Designing an antibody against a Lactococcus phage envelope protein

The target is a Lactococcus phage envelope protein, or possibly one domain of it: MKLLNNLKNAMSKSEKVRPKIGGFPYLAECLREEGFTKNTWYLPSGDSFYFTKEGSLVIPGKPLIEDITTYPPYSEEKLISALRTDQSGETTFLEFLMNTWKSGIVKYEVNFIERYIIYYGADGETYKETYPAVEIN

The starting antibody Fv, with VH and VL each numbered sequentially: VH: EVKLVESGGGLVKPGGSLKLSCAASGFFFDYFDMSWVRQTPEKRLEWVATISKNGFGTYSLDSVKGRFTFFRDNARNTLYLQMSSLRSEDTAMYFCSRDDEVRGLQYWGQGTLVTVSS VL: DVLMTQTPLSLPVGLGDQASISCRSSQSLEYNGGINFLEWYLQKPGQSPKLLIYKASRRASGVPDRFSGSGSGTDFTLKISRVEAEDLGVYYCFQSYHDPYTFGGGTKLEIK

Structure prediction before any mutation:
């Protein structure tokens, strides 16, 4: 239960302190302060994992689509467009997840210690970005 | 079709308790924050709370903290508001709304009436 | 709390007329990059509020183009270019930038 309480504390604090646009670095810092080192999202299942040095939690998702026969082709250009659109406050979280999946992404991974995100395609393609440090009041 | 249906309102005396529900359908409930908004008899609208997608984060008016508990059951696509220590100023029509983040409160239910009167 | 002041409180109009409603906030609603967290809602008689405008000037899905929003910082305006009977009701502005989020007091659009 301590690990789940730490997740709840981080999420609750994040809701209070993050701006509506560009809020991800604030959520990430709240999670880091509670001892989380990494978060992973799988697409299109919507499952997410939160990791600490002592263990992990899974939050089961609901699939974004019901019928997968092929993966969308990997497109770094589409991915970057989806990222910039979301970072500018033009998409909801569901739209962001859907757009990244349509760009050929099957997983992304956030490192809270080094402040980067790596996006993975189905055939081993990768794209990495960093995000800024922020102060939490 | 997105549908939100509130229930559980009623007449209650000051100091009493009520539990409101909001049944959701027609969208991926787990992927949206949800908000409670109330409308007073004078027709003033007041945002009450927002509950995060996973139910772990809540954000609410200071005046309801300690009296109102906000939670959701994503397995049942249902949002809840447990009210206690009710006051006459809590008398309102209570709406749940799907919080579309930067696009505002896109969908609203019909509301459920809470009347706090001696 | 951010005070949201709407004027006028009541706006009688003829069908086909232009209508203009003002909302003033006690603090700036402008976020970095010129984005204003100001929304407009319409509540028709007997109905729940419905989103018309978000980010001060963006029409929500399904909202006719006769509705337009403008303004920045602390001063915002909603215009209806040609009022139709379905537009009658109470209009509320709403800010979602400062804690707590707050609504204006409403403007009733009604037949002359």
């Amino acid at each position: 239960m301590k690990l789940l309480n730490n997740l709840k504390n981080a999420m609750s604090k994040s809701e209070k302190v993050r701006p509506k646009i560009g809020g991800f670095p604030y959520l990430a810092e709240c999670l880091r302060e509670e001892g989380f080192t990494k978060n992973t999202w799988y697409l299109p299942s919507g499952d997410s994992f939160y990791f600490t040095k002592e263990g992990s939690l899974v939050i089961p998702g609901k699939p974004l689509i019901e019928d997968i026969t092929t993966y969308p082709p990997y497109s770094e250009e589409k991915l970057i467009s989806a990222l910039r659109t979301d970072q500018s406050g033009e998409t909801t979280f569901l739209e962001f997840l859907m757009n990244t999946w349509k760009s050929g992404i099957v997983k992304y991974e956030v490192n809270f210690i080094e402040r980067y995100i790596i996006y993975y395609g189905a055939d081993g393609e990768t794209y990495k970005e960093t995000y800024p440090a922020v102060e939490i009041n | 079709e997105v549908k939100l249906v509130e229930s559980g309102g009623g007449l209650v005396k000051p100091g009493g308790s009520l539990k409101l529900s909001c049944a959701a359908s027609g969208f991926f409930f787990d992927y949206f924050d949800m908000s409670w908004v109330r409308q007073t008899p004078e027709k003033r609208l007041e945002w009450v709370a927002t509950i995060s997608k996973n139910g772990f984060g809540t954000y609410s008016l200071d005046s309801v903290k300690g009296r109102f508990t906000f939670f959701r059951d994503n397995a049942r696509n249902t949002l809840y508001l447990q009210m206690s220590s009710l006051r006459s100023e809590d008398t309102a029509m209570y709406f749940c709304s799907r919080d579309d983040e930067v696009r505002g409160l896109q969908y609203w239910g019909q509301g459920t009436l809470v009347t706090v009167s001696s | 709390d951010v005070l949201m002041t709407q004027t006028p409180l009541s706006l009688p109009v003829g069908l086909g007329d232009q209508a203009s409603i003002s909302c003033r906030s006690s603090q700036s609603l402008e976020y970095n990059g010129g984005i204003n967290f100001l929304e407009w809602y319409l509540q028709k008689p007997g109905q729940s509020p419905k989103l018309l405008i978000y980010k001060a000037s963006r029409r929500a899905s399904g909202v006719p183009d006769r509705f337009s929003g403008s303004g920045s910082g602390t001063d915002f305006t909603l215009k209806i270019s040609r009022v139709e009977a379905e537009d009658l009701g109470v209009y509320y502005c709403f800010q979602s930038y400062h804690d707590p989020y707050t609504f204006g007091g409403g403007t009733k659009l009604e037949i002359k």

All structures and binding effects here are computed rather than measured, and may be mistaken.

1. What does VH Phe28→Leu do? The phenylalanine, in CDR-H1, rests against target Leu94. Predicted affinity rises, and this mutant becomes the baseline. Leucine keeps the contact, while the backbone of VH Asn74 gains a hydrogen bond to target Lys62. The smaller side chain may let the neighboring loops settle closer.

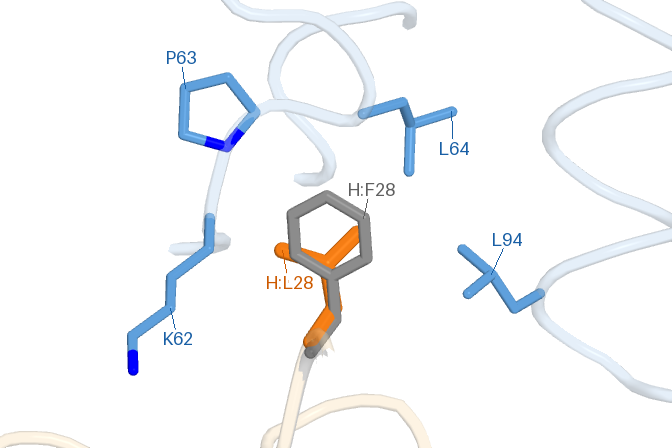
VH Phe28→Leu near target Lys62, Leu64 and Leu94, with the old side chain gray, the new one orange and the target blue. In every panel, a dashed line is a polar contact in that particular model; a bond that most other predictions lack is treated as absent in the text.

2. How about VH Tyr31→Asn? This CDR-H1 tyrosine hydrogen-bonds to the backbone of target Lys62 and packs against Lys62, Leu64, Phe93, Leu94 and Leu97. The substitution is predicted to be severely damaging and is dropped. No reliable pose emerges, probably because a short polar side chain cannot cover this hydrophobic patch.

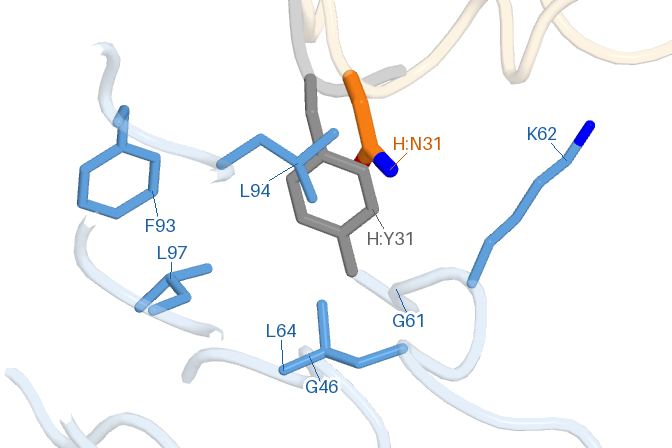
VH Tyr31→Asn with target Lys62, Leu64, Phe93, Leu94 and Leu97.

3. And VH Tyr31→Glu, which puts an acid where the ring meets target Lys62 and its hydrophobic neighbors? Predicted affinity falls sharply, so tyrosine stays. Again the complex cannot be placed with confidence. Any attraction to the lysine is likely outweighed by the cost of burying a charge among leucines.

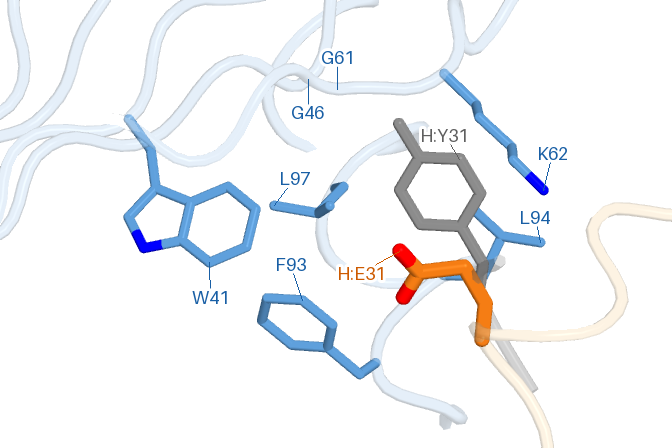
VH Tyr31→Glu with target Lys62, Phe93, Leu94 and Leu97.

4. What comes of pairing VH Gly57→Ser with VL Tyr31→Phe? The CDR-H2 glycine only grazes target Met11, Ser12 and Glu15. The CDR-L1 tyrosine lies on target Pro19 and Ile21, hydrogen-bonding to the Ile21 backbone. The pair is predicted to stabilize the complex and forms the new baseline. Serine packs against target Ser12, and phenylalanine keeps the ring contacts without the hydrogen bond. VH Val102 also reaches target Thr91 and Thr92, and VL Tyr97 reaches target Lys20. The fit may be snugger, though this mutant cannot show which substitution is responsible.

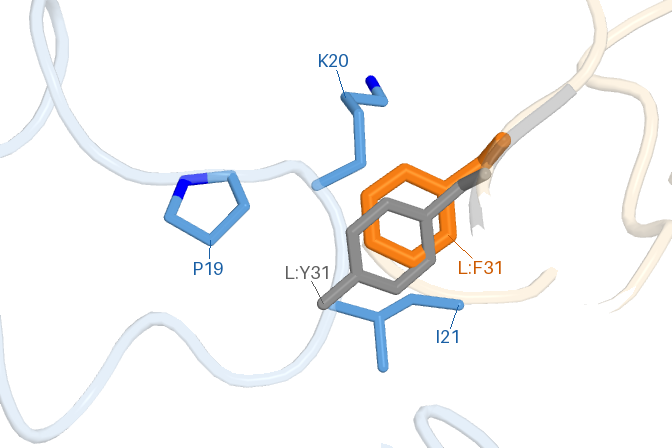
VL Tyr31→Phe with target Pro19, Lys20 and Ile21.

5. How does CDR-H3 respond to VH Asp100→Leu plus VH Arg103→Lys? The aspartate hardly reaches target Thr92, and the arginine forms a salt bridge with target Glu95. Predicted affinity falls, and neither is kept. Leucine packs on Thr92, while lysine retains the bridge and hydrogen-bonds to the target Glu90 backbone. However, VH Val102 loses both target threonines and VH Phe56 loses target Leu4, so the local gains may come at the expense of packing elsewhere.

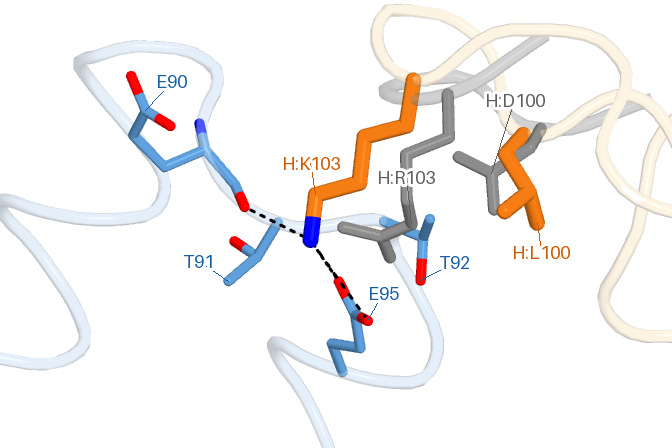
VH Asp100→Leu and VH Arg103→Lys with target Glu90, Thr91, Thr92 and Glu95.

6. What about VL Phe31→Tyr with VL Tyr97→Leu? The phenylalanine covers target Pro19 and Ile21, and the CDR-L3 tyrosine leans on target Lys20. The pair is predicted to be tolerated, without displacing the baseline. The restored tyrosine adds packing and a backbone hydrogen bond at Lys20. Leucine still touches that lysine, suggesting the contact needs no ring.

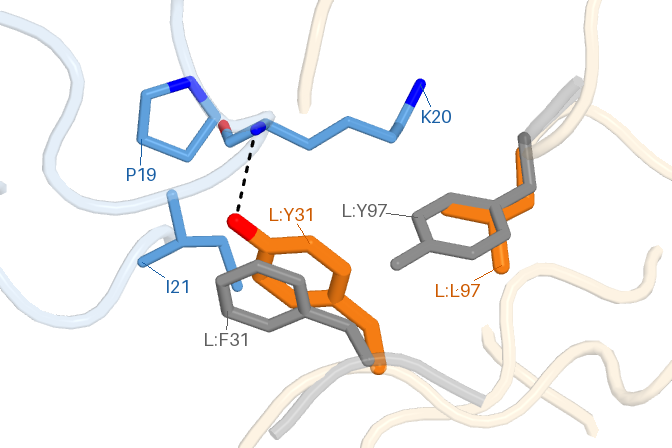
VL Phe31→Tyr and VL Tyr97→Leu with target Pro19, Lys20 and Ile21.

7. What does VL Phe31→Tyr do alone, on target Pro19 and Ile21? Predicted affinity holds steady, and phenylalanine stays. The hydroxyl regains its bond to the Ile21 backbone, perhaps only repaying the cost of leaving water. With the two rings interchangeable, VH Ser57 is the likelier source of the gain in mutant 4.

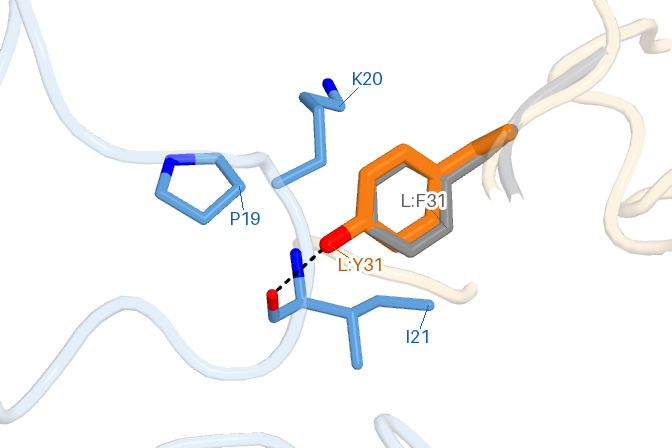
VL Phe31→Tyr beside target Pro19, Lys20 and Ile21.

8. What happens with VH Glu101→Asp and VL Phe31→Asp? The CDR-H3 glutamate packs on target Thr92 and hydrogen-bonds to the target Phe93 backbone, while the ring sits on target Pro19 and Ile21. The predicted effect is neutral, and the baseline stands. Yet VH Asp101 makes no lasting contact, and VL Asp31 only brushes Ile21. VH Arg103 gains a bond to the target Glu90 backbone and VH Tyr31 touches Phe93, but the contacts do not fully explain this tolerance.

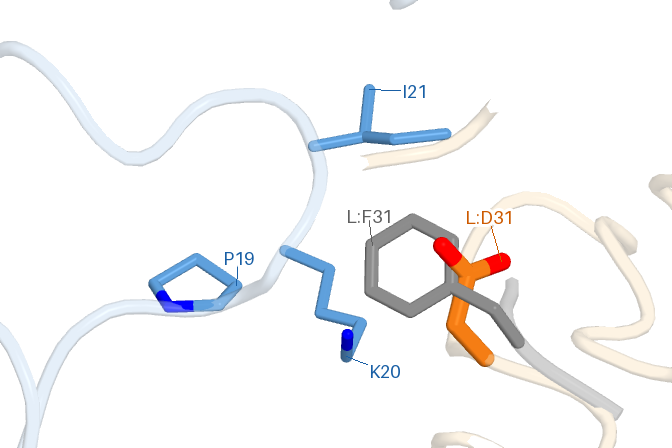
VL Phe31→Asp with target Pro19, Lys20 and Ile21.

9. Does VH Lys53→Met with VL Phe31→Tyr change the picture? The CDR-H2 lysine scarcely meets target Phe93, and the phenylalanine lies over target Pro19 and Ile21. Predicted affinity stays level, so neither is adopted. Methionine packs on Phe93 and tyrosine bonds to the Ile21 backbone. VH Val102 slips off target Thr91 and Thr92, which may offset those gains.

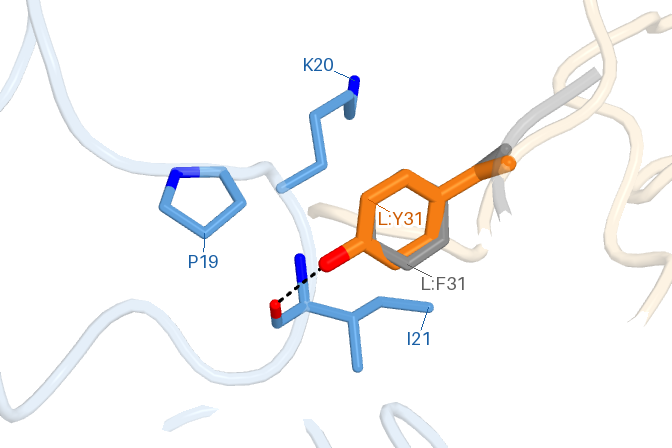
VL Phe31→Tyr next to target Pro19, Lys20 and Ile21.

10. What of VH Asp99→Thr, at a CDR-H3 position with no consistent target contact? It is predicted to be tolerated, leaving the baseline as it is. Threonine makes no steady contact either, which probably explains why removing the charge matters so little.

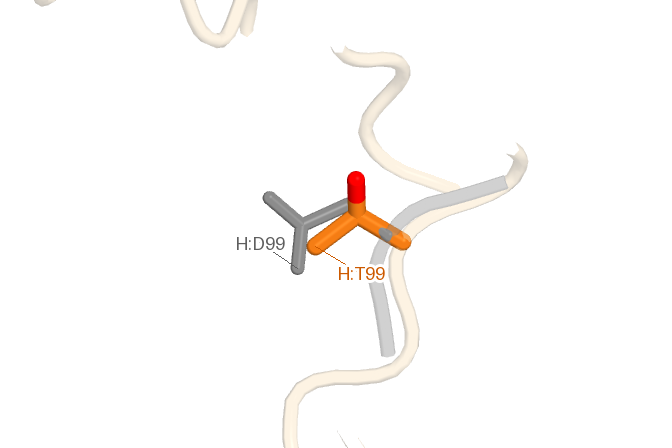
VH Asp99→Thr, with no target residue near enough to draw.

11. How does VH Tyr31→Gln fare? The baseline tyrosine bonds to the target Lys62 backbone and packs against Lys62, Leu64, Leu94 and Leu97. The substitution is predicted to destabilize the complex severely and is discarded. No dependable pose is found. Glutamine is uncharged and longer than asparagine, so the common problem seems to be a polar group replacing a broad hydrophobic ring.

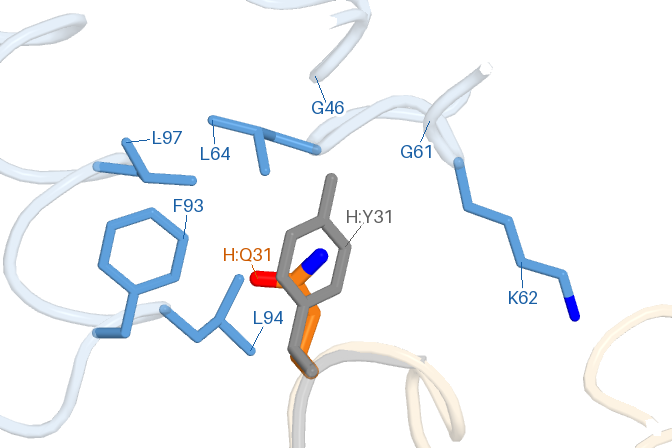
VH Tyr31→Gln overlaid on the baseline pose, with target Lys62, Leu64, Phe93, Leu94 and Leu97.

12. Next door, what does VH Phe32→Tyr do to a ring that touches target Leu94? Predicted affinity barely moves, and phenylalanine is retained. Tyrosine makes the same contact, and its hydroxyl apparently neither clashes nor finds a target partner.

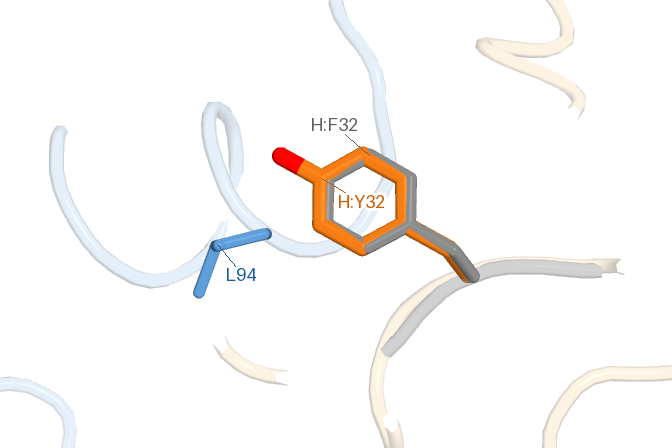
VH Phe32→Tyr with target Leu94.

13. What follows from VH Asp30→Leu? The CDR-H1 aspartate packs against target Lys62 and forms a salt bridge with it. The swap is predicted to be tolerated but is not carried forward. Leucine packs on target Gly61 and Lys62, which may make up for the lost charge pair.

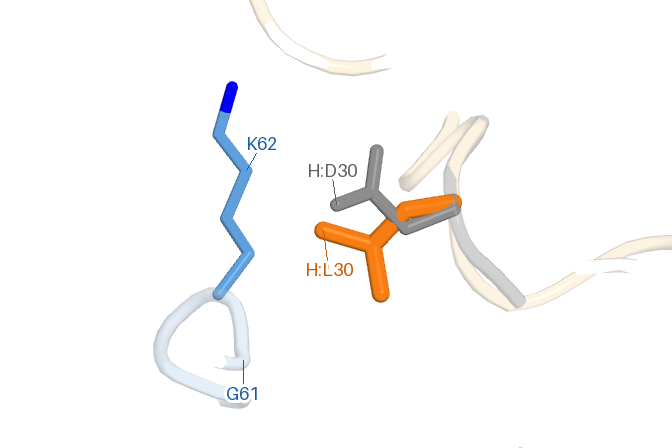
VH Asp30→Leu with target Gly61 and Lys62.

14. What if VH Tyr31→Glu is combined with VL Phe31→Leu? The tyrosine spans target Lys62, Leu64, Leu94 and Leu97, and the phenylalanine contacts target Pro19 and Ile21. Predicted affinity falls steeply, and the pair is set aside. The antibody docks differently, with glutamate making no steady contact and leucine landing on target Leu7, Met11 and Ile59. Given mutant 3, the glutamate is the likelier cause.

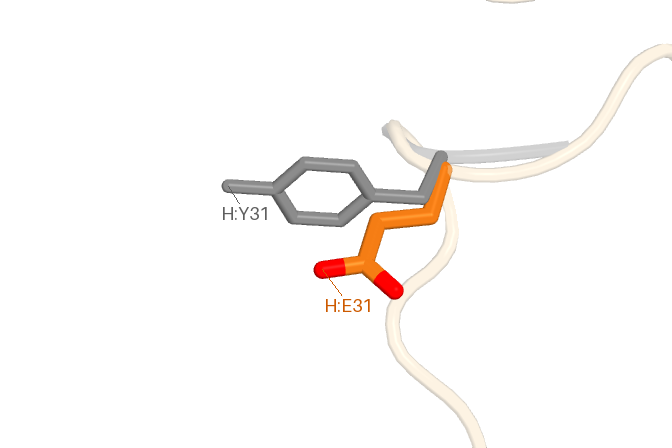
VH Tyr31→Glu with the baseline antibody overlaid on the mutant's pose, and no target residue near enough to draw.

15. How do VH Val102→Asn and VL Lys55→Tyr act together? The CDR-H3 valine nestles against target Glu90, Thr91 and Thr92, and the CDR-L2 lysine hydrogen-bonds to the target Gly89 backbone. They are predicted to be highly damaging, so both are dropped. The mutant has no trustworthy pose. Lost nonpolar packing, a bulky ring in place of a flexible amine, or both could disrupt the hold on this target loop.

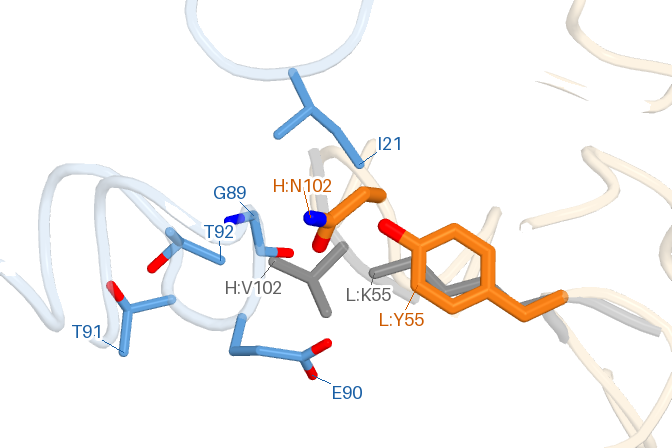
VH Val102→Asn and VL Lys55→Tyr overlaid on the baseline pose, with target Gly89, Glu90, Thr91 and Thr92.

16. What results from VH Asp30→Tyr with VH Tyr31→Leu? Both original residues engage target Lys62, through a salt bridge and a backbone hydrogen bond respectively, and the tyrosine also covers target Leu64, Leu94 and Leu97. The pair is predicted to destabilize the complex and is not kept. The new tyrosine takes over the backbone bond, leucine packs on target Phe93, Leu94 and Leu97, and VH Leu28 shifts from Leu94 to Leu64. The loss is milder than with polar residues at VH 31, perhaps because the patch stays partly covered.

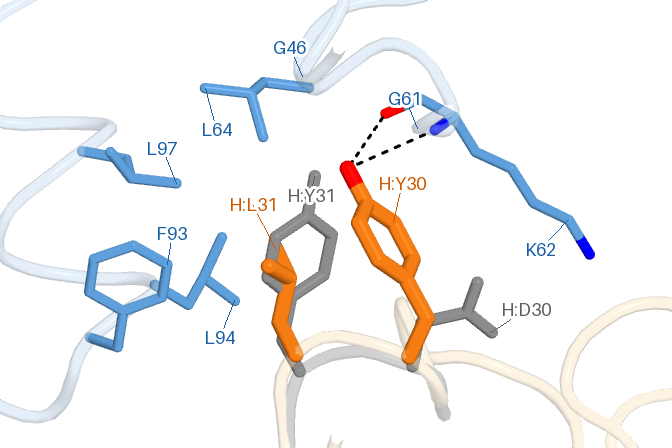
VH Asp30→Tyr and VH Tyr31→Leu with target Gly61, Lys62, Leu64, Phe93, Leu94 and Leu97.

17. What is the effect of VL Arg58→Tyr? This CDR-L2 arginine forms a salt bridge with target Glu90. Predicted affinity falls a long way, and arginine stays. No convincing pose remains. Tyrosine cannot supply the positive charge, and its rigid ring may also fit poorly.

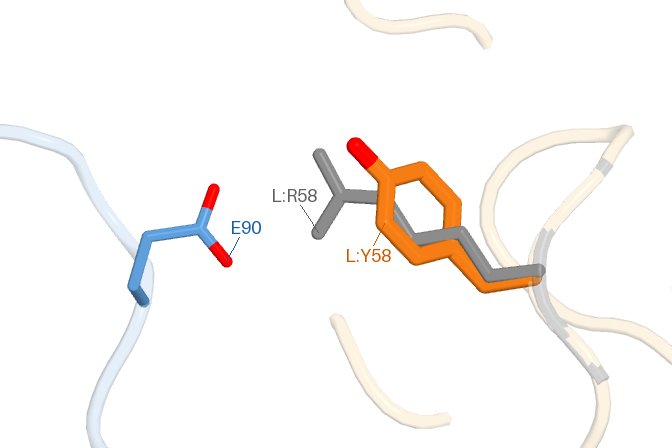
VL Arg58→Tyr overlaid on the baseline pose, with target Glu90.

The best design is mutant 4, carrying VH Phe28→Leu, VH Gly57→Ser and VL Tyr31→Phe. It has a confidently modelled interface and far higher predicted affinity than the start.

Its sequence is: VH: EVKLVESGGGLVKPGGSLKLSCAASGFLFDYFDMSWVRQTPEKRLEWVATISKNGFSTYSLDSVKGRFTFFRDNARNTLYLQMSSLRSEDTAMYFCSRDDEVRGLQYWGQGTLVTVSS VL: DVLMTQTPLSLPVGLGDQASISCRSSQSLEFNGGINFLEWYLQKPGQSPKLLIYKASRRASGVPDRFSGSGSGTDFTLKISRVEAEDLGVYYCFQSYHDPYTFGGGTKLEIK

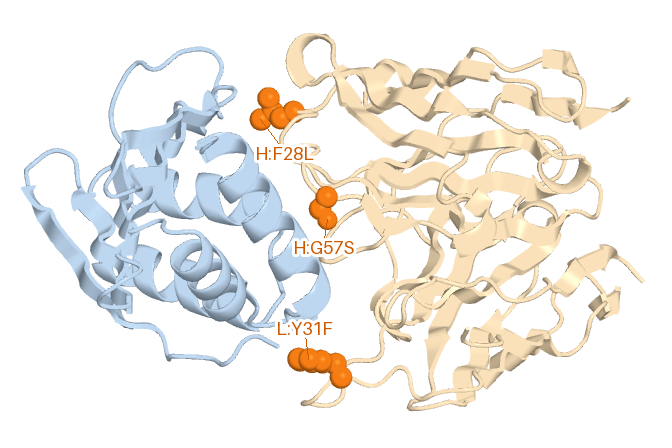
The final complex, with the target pale blue, the antibody pale orange and the substituted side chains as orange spheres.

So what does this target want? The predictions favor tyrosine at VH 31, covering target Leu64, Leu94 and Leu97 while bonding to the Lys62 backbone, and arginine at VL 58, paired with target Glu90. They also favor keeping VH Val102 and VL Lys55 on the target loop from Gly89 to Thr92, although these were only changed together. Leucine is preferred at VH 28, beside target Leu94, and probably serine at VH 57, against target Ser12. VH Phe56 lies on the target helix from Leu4 to Met11, but was never varied.

There appears to be more freedom at VH 30, 32, 53, 99 and 101 and at VL 31 and 97. The predictions argue against small or flexible polar residues at VH 31, against trading VL Arg58 for tyrosine, and against assuming that an extra contact improves the whole interface.